Mutations in a nanobody directed at a Pseudoalteromonas DUF2384 protein

The nanobody covers a largely helical surface of its target, a DUF2384 domain-containing protein from an unclassified Pseudoalteromonas. Hydrophobic side chains lie there among charged ones, with an N-terminal loop alongside. All structures here are models, and every effect on binding is predicted from them rather than measured.

Target sequence: MSGIDTSNEIIPFDKKKNIILRTFFNIMDSWYISPTNQVSLLGFECIEDLIELKQPTMTSLTPDTLIRISYILGIYKGLGELFPTREQSDTWIHRPNQAFNGISAIEYMSQGTEVHLQKVREYIDAQKNI

Starting nanobody: EVQLLESGGGLVQPGGSLRLSCAASGRTSNIFSMAWFRQAPGKERELVSEIFADIITMYADSVKGRFTISRDNSKNTLYLQMNSLKPEDTAVYYCNAKSYDSSRKYDYWGQGTLVTVSS

A model of the two together, with the target as the first chain:
């Protein structure tokens, strides 16, 4: 799936949770992120929380989860701007990087706090400014 | 700290168009969502449109198909293109930005810009 640009969609507010989650999971598929790492990225403690999130319900996203998703979307968009092909941008997340002490960005972000996601987002922003 | 300054409101006839602008300044890099709200006299403030993570746009049912939200990050400016205006759209329109900093979520509001749709 190429980039996640929903600017042309007219989406009712009662679907806000669904479109945000659909976008996040499309990115998870594009990056080949394991369910275990998805749990960590979302700030969840167990796979059951992830399964529950996918249920059609009247629940809202917590502010912590919402912010984490916003960082992931920003990272995805920023990578698309940095690289000439989606294949290059989607594989970057798995490459070891000295900026993250020799581990990949996905390994770094899976350490469980939103600060890790924020730092990856900031790193990508810095690369765009050279 | 984020400062928001709206412009573009005014008096327009039914069926007309207006473009609202909201210039953001300060620590804008931490903004994860921007939105337009409106408040008509005697009514509660209501969400009109939102752009989340600069990617996902959302609209109230009452304005979908007529209003378009967009953001120009190079100018740190949020827009609301309002077409096919109706008297029911008369309200003060407010710009909102949500940021996350130091484990806290912050809402910022502009002063508002008045839109009047009347013959």

Numbering runs sequentially along each chain, without an antibody scheme. Residues belong to the nanobody unless assigned to the target. Each mutant is compared with the parent sequence, the best design up to that point.

The first mutant combines F32->L in CDR1 with E50->Q in CDR2. F32 rests on target I67 and S70, and E50 forms a salt bridge with target K16. The result is a large predicted loss, and no reliable binding pose emerges. Removing the aromatic ring, the charge or both could be responsible. The starting sequence remains the parent.

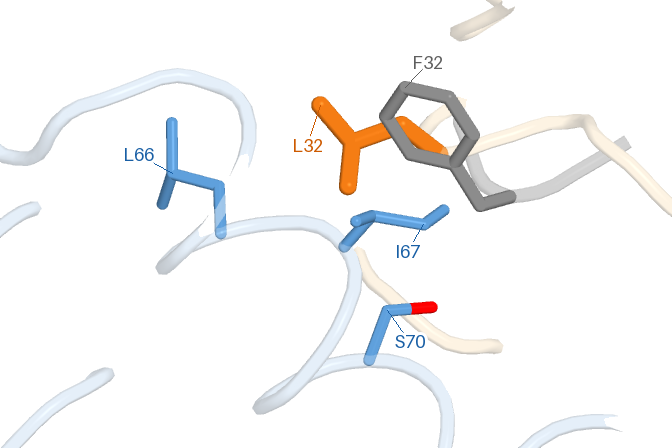
F32->L beside target L66, I67 and S70, with the old side chain gray, the new one orange and target residues blue. Dashes in these pictures mark polar contacts in a single prediction; some don't hold up in repeat predictions, and the text doesn't count them.

F52->Y and Y100->F add a hydroxyl in CDR2 and remove one in CDR3. F52 lies against target I20, L66, S70 and L73, while Y100 touches target I67 and hydrogen bonds to target E114. The mutant ranks about level with the parent and is not kept. Y52 hydrogen bonds to the backbone of target L66 and S70, and F100 packs against target P63, D64, I67 and E114 without the former bond. The changes may offset each other, or both may matter little.

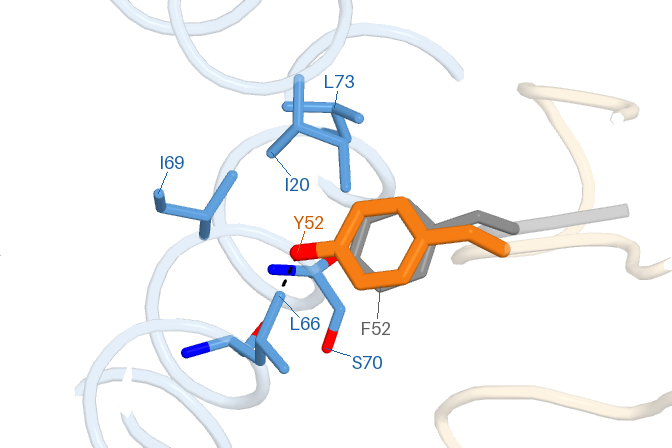
F52->Y among target I20, L66, I69, S70 and L73.

A53->G and I55->L both fall in CDR2. A53 contacts target S70 and L73, and I55 lies on target L73 and K77, with a backbone hydrogen bond to target T6. The pair is computed to be favorable, and this mutant becomes the parent sequence. G53 forms a backbone-to-backbone hydrogen bond with target G74, while L55 retains the packing but not the bond to target T6. Elsewhere, S29 hydrogen bonds to target Q118 and D54 pairs with target R121, although R71 also comes near that like charge. Removing the methyl group plausibly lets the loop settle closer to the helix, but the leucine may contribute too.

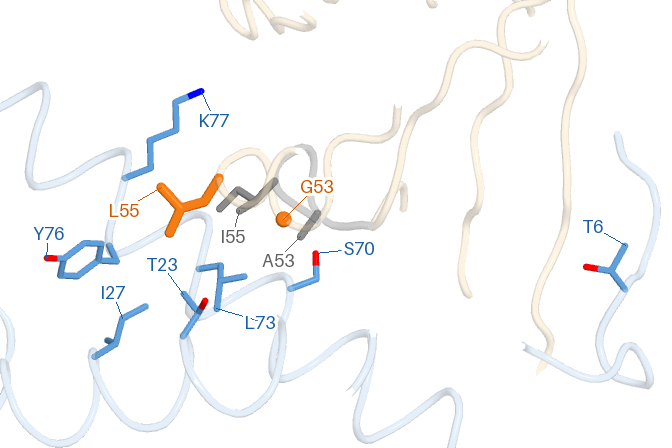
I55->L and A53->G with target T6, T23, S70, L73 and K77.

G53->S alters the glycine bonded to target G74, and Y108->F changes a CDR3 residue with no lasting target contact. This mutant ranks lower and is set aside. S53 touches target S70 and L73 and hydrogen bonds to the backbone of the former, while F108 stays out of contact. E50 gains packing on target K16, but the bonds from position 53 to target G74 and from S29 to target Q118 disappear. Even a small side chain may hold the loop away from the helix.

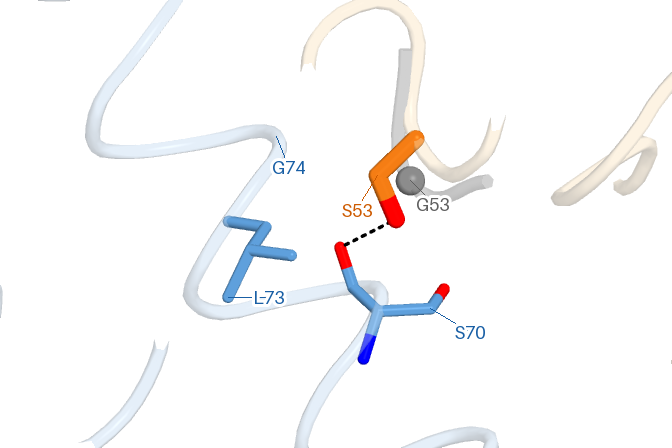
G53->S next to target S70, L73 and G74.

G53->K places a long, charged side chain at the same backbone contact, together with Y106->H at a CDR3 position that does not consistently reach the target. The combination is computed to be strongly unfavorable and is dropped. No pose can be assigned with confidence. Lysine probably lacks room against the helix and would bring positive charge toward target R121, though the histidine's effect is not separated.

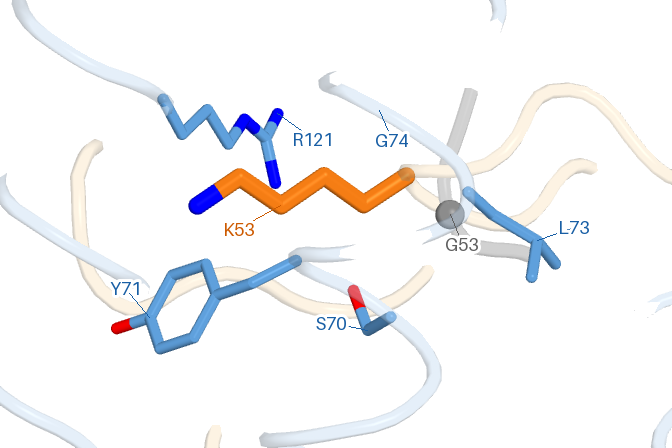
G53->K, laid onto the parent's pose, near target S70, Y71, L73, G74 and R121.

G53->Y and Y106->S revisit these positions, the first bonded to target G74 and the second without a steady partner. A large predicted loss follows, with no dependable model of the complex, and the parent stands. Crowding at position 53 would fit the serine and lysine results. However, both bulky replacements come with removal of Y106, which might support the shape of CDR3.

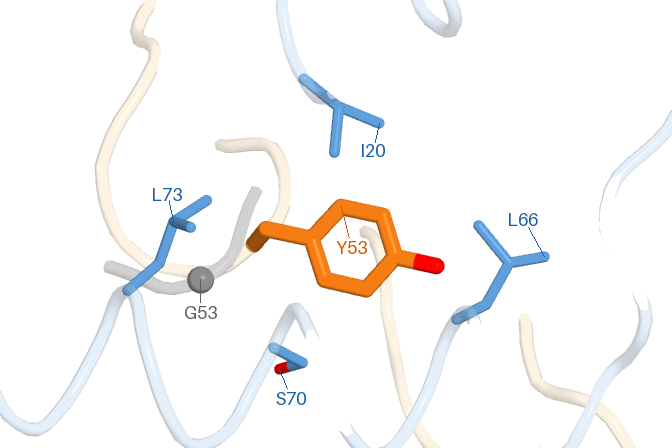
G53->Y with target I20, L66, S70 and L73.

Another mutant carries L55->G, Y100->P, R104->G and Y106->V. In the parent, L55 covers target L73 and K77, Y100 covers target P63, D64 and I67, and neither R104 nor Y106 makes a persistent contact. It ranks far lower and is discarded. Its placement on the target is uncertain. Two packing side chains are lost, and proline and glycine could reshape CDR3, so no single cause can be assigned.

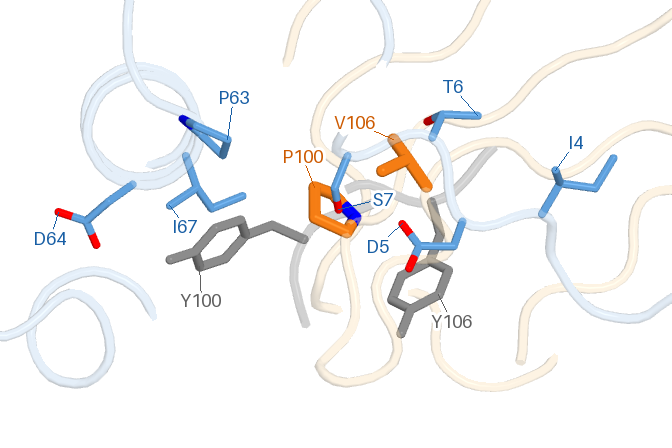
Y100->P and Y106->V, laid onto the parent's pose, with target D5, T6, P63, D64 and I67.

S33->W in CDR1 and M58->F in CDR2 introduce aromatic rings. S33 has no regular contact, and M58 at this stage touches only target K16. The outcome is a predicted gain, and both mutations enter the parent sequence. W33 packs against target F13, K16 and I20, and F58 against target I10, I11, K16 and I19. The pose shifts, bringing L47 and E50 onto target I10 and letting N30 hydrogen bond to target Y71. The rings likely cover hydrophobic surface that the smaller residues left open, including the aliphatic stem of target K16, although their separate shares are unknown.

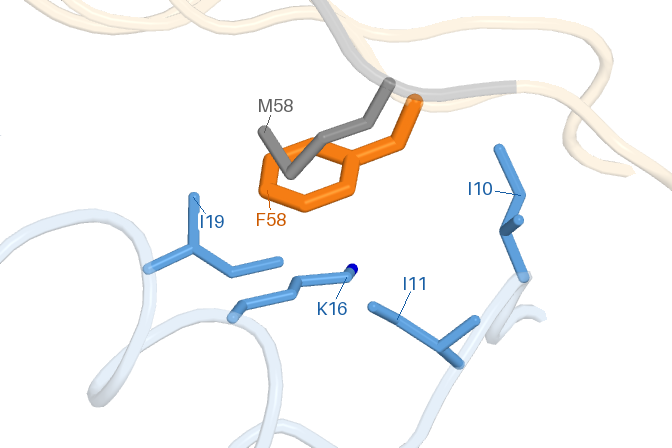
M58->F against target I10, I11, K16 and I19.

M34->T, I56->V, S99->D and Y100->K are introduced together. M34 and S99 lack stable contacts, I56 touches target I19, I20, T23 and L73, and Y100 lies over target P63, D64 and I67. The mutant ranks higher, and all four mutations are carried forward. K100 packs along target P63 and I67 and forms a salt bridge with target E114. V56 retains only target T23, while T34 and D99 remain off the interface. N30, E50 and N73 gain packing on target I67, K16 and R121, respectively, and S29 loses contact with target Q118 and E122. Lysine, with a nonpolar stem and a charged tip, suits this mixed patch and is a plausible but unisolated source of the gain.

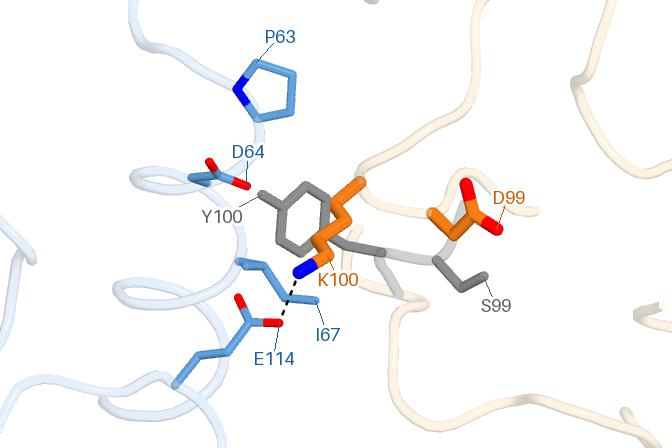
Y100->K and S99->D with target P63, D64, I67 and E114.

W33->S, L55->G, F58->N and K100->L each replace an interface residue. W33 and F58 cover the target patch around K16, L55 meets target L73, and K100 pairs with target E114. The set is computed to be highly unfavorable and is not retained. Modeling yields no trustworthy pose, presumably because both rings, a leucine contact and a salt bridge are removed at once.

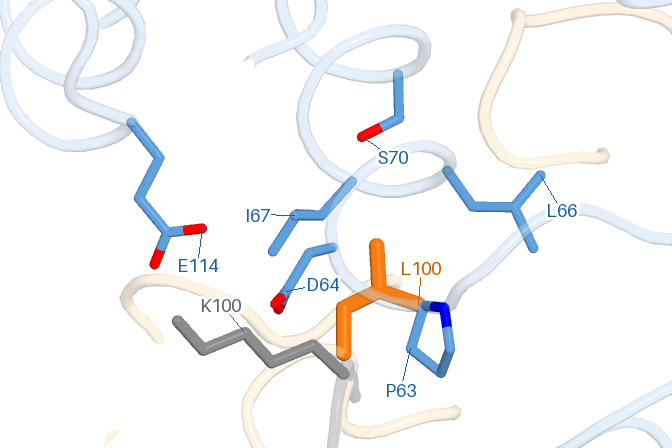
K100->L, laid onto the parent's pose, near target P63, D64, I67 and E114.

L55->F enlarges the residue resting on target L73, and K98->R changes a CDR3 residue with no sustained contact. This mutant ranks much lower, leaving the parent in place. F55 reaches target T23, L73, Y76 and K77, and R98 still has no partner, but the backbone bond between G53 and target G74 is lost. The ring may gain its extra contacts by displacing CDR2 from the helix, although an indirect effect of the arginine is not excluded.

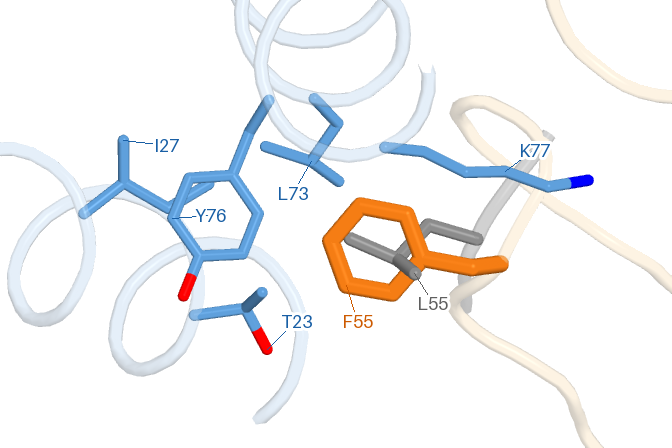
L55->F among target T23, I27, L73, Y76 and K77.

S29->M, F32->I, G53->S and F58->L span CDR1 and CDR2. S29 makes a backbone hydrogen bond to target Y71, F32 lies on target L66 and I67, G53 bonds to target G74, and F58 covers target I10, I11, K16 and I19. The predicted loss is large, and the parent is unchanged. In a shifted pose, M29 touches target Q118, I32 adds target S70, and S53 hydrogen bonds to the backbone of target S70 and G74. L58 keeps only target I11 and K16, and N30, W33 and L47 lose target I67, F13 and I10, respectively. New contacts, including a salt bridge from D72 to target K128, apparently do not make up for the thinner hydrophobic packing.

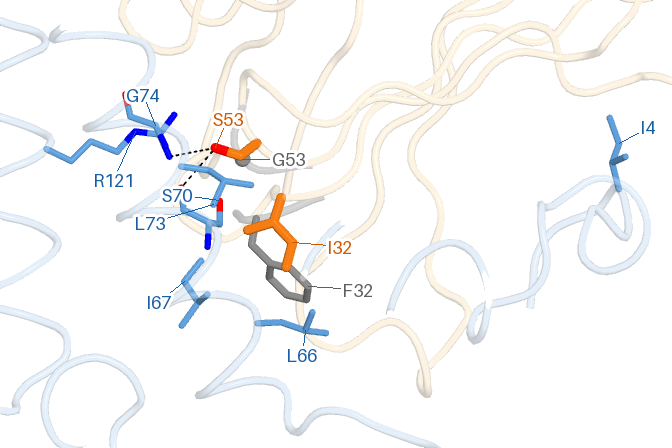
G53->S and F32->I with target L66, I67, S70, L73 and G74.

N30->H modifies a CDR1 residue touching target I67, alongside D101->Y at a CDR3 position with no steady contact. The ranking is essentially unchanged, so neither is adopted. H30 keeps the packing and adds a hydrogen bond to target E114, while Y101 finds no partner. The new bond may add little because K100 already engages that carboxylate.

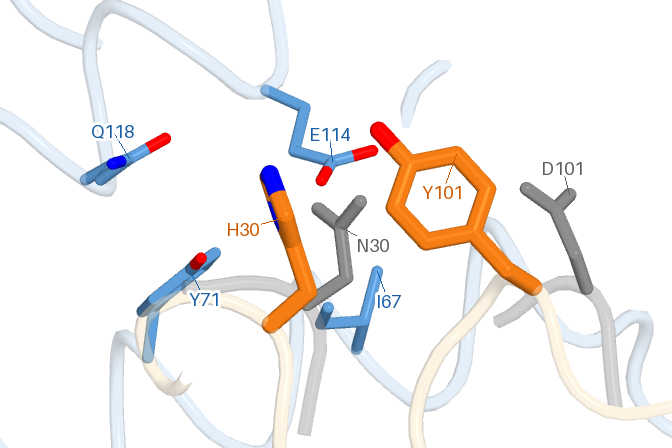
N30->H and D101->Y with target I67, Y71, E114 and Q118.

N30->H, again replacing the asparagine on target I67, is also paired with S103->G, at a position now lacking regular contact. The pair is computed to be neutral, and the parent is kept. H30 makes the same contacts as before, and G103 makes none that persist. Similar results with different partners suggest that histidine is tolerated here without benefit.

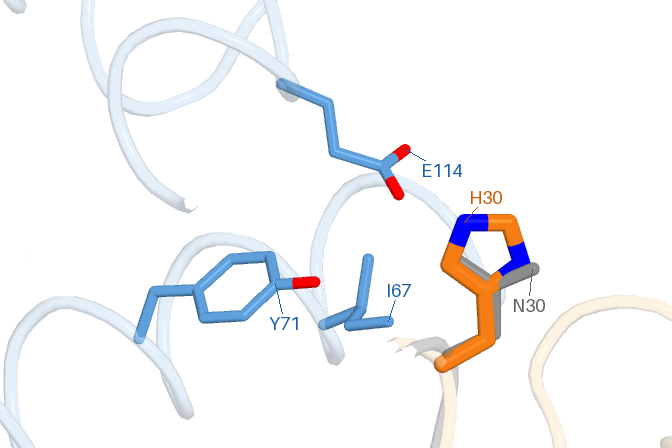
N30->H near target I67, Y71 and E114.

N30->F, E50->Q, D54->T and F58->M are combined. N30 touches target I67, E50 and D54 form salt bridges with target K16 and R121, and F58 packs on target I10, I11, K16 and I19. The mutant shows a large predicted loss and is not taken forward. Its binding pose is unresolved. Removing two charge pairs and a well-packed ring is a likely cause. Both mutants containing E50->Q lack a reliable pose, though neither tests it alone.

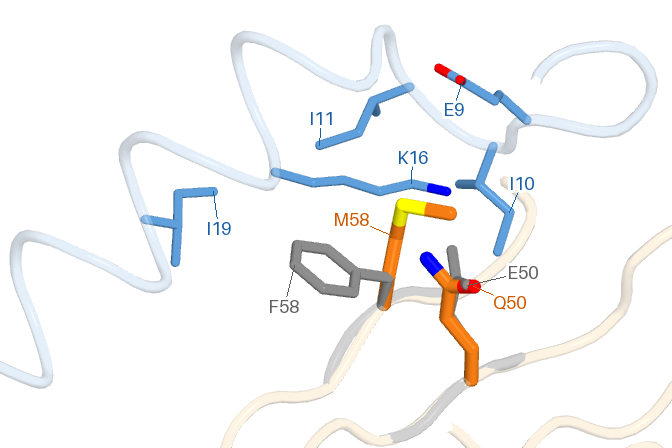
F58->M and E50->Q, laid onto the parent's pose, with target E9, I10, I11, K16 and I19.

The best design overall carries S33->W, M34->T, A53->G, I55->L, I56->V, M58->F, S99->D and Y100->K. It ranks far higher than the starting nanobody, and its interface is predicted with confidence.

Final nanobody: EVQLLESGGGLVQPGGSLRLSCAASGRTSNIFWTAWFRQAPGKERELVSEIFGDLVTFYADSVKGRFTISRDNSKNTLYLQMNSLKPEDTAVYYCNAKDKDSSRKYDYWGQGTLVTVSS

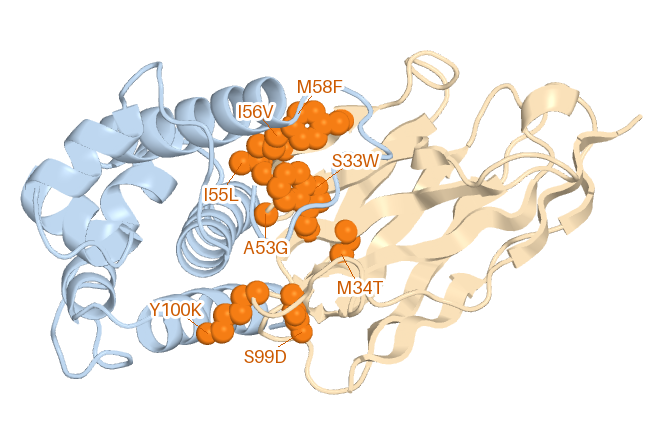
The final complex, with the target pale blue, the nanobody pale orange and side chains that differ from the start as orange spheres.

For this target, the predictions favor aromatic residues at nanobody positions 33 and 58 over target I10, I11, F13, I19 and I20, and rings at 32 and 52 along the target helix bearing L66, I67 and L73. They favor glycine at 53, bonded to the backbone of target G74, and a medium aliphatic residue such as leucine at 55. Complementary charges border this packing, with E50, D54 and K100 meeting target K16, R121 and E114. The predictions argue against a side chain at 53, glycine or phenylalanine at 55, smaller residues at the aromatic positions and removal of the paired charges, although each of these is inferred from mutants with several changes.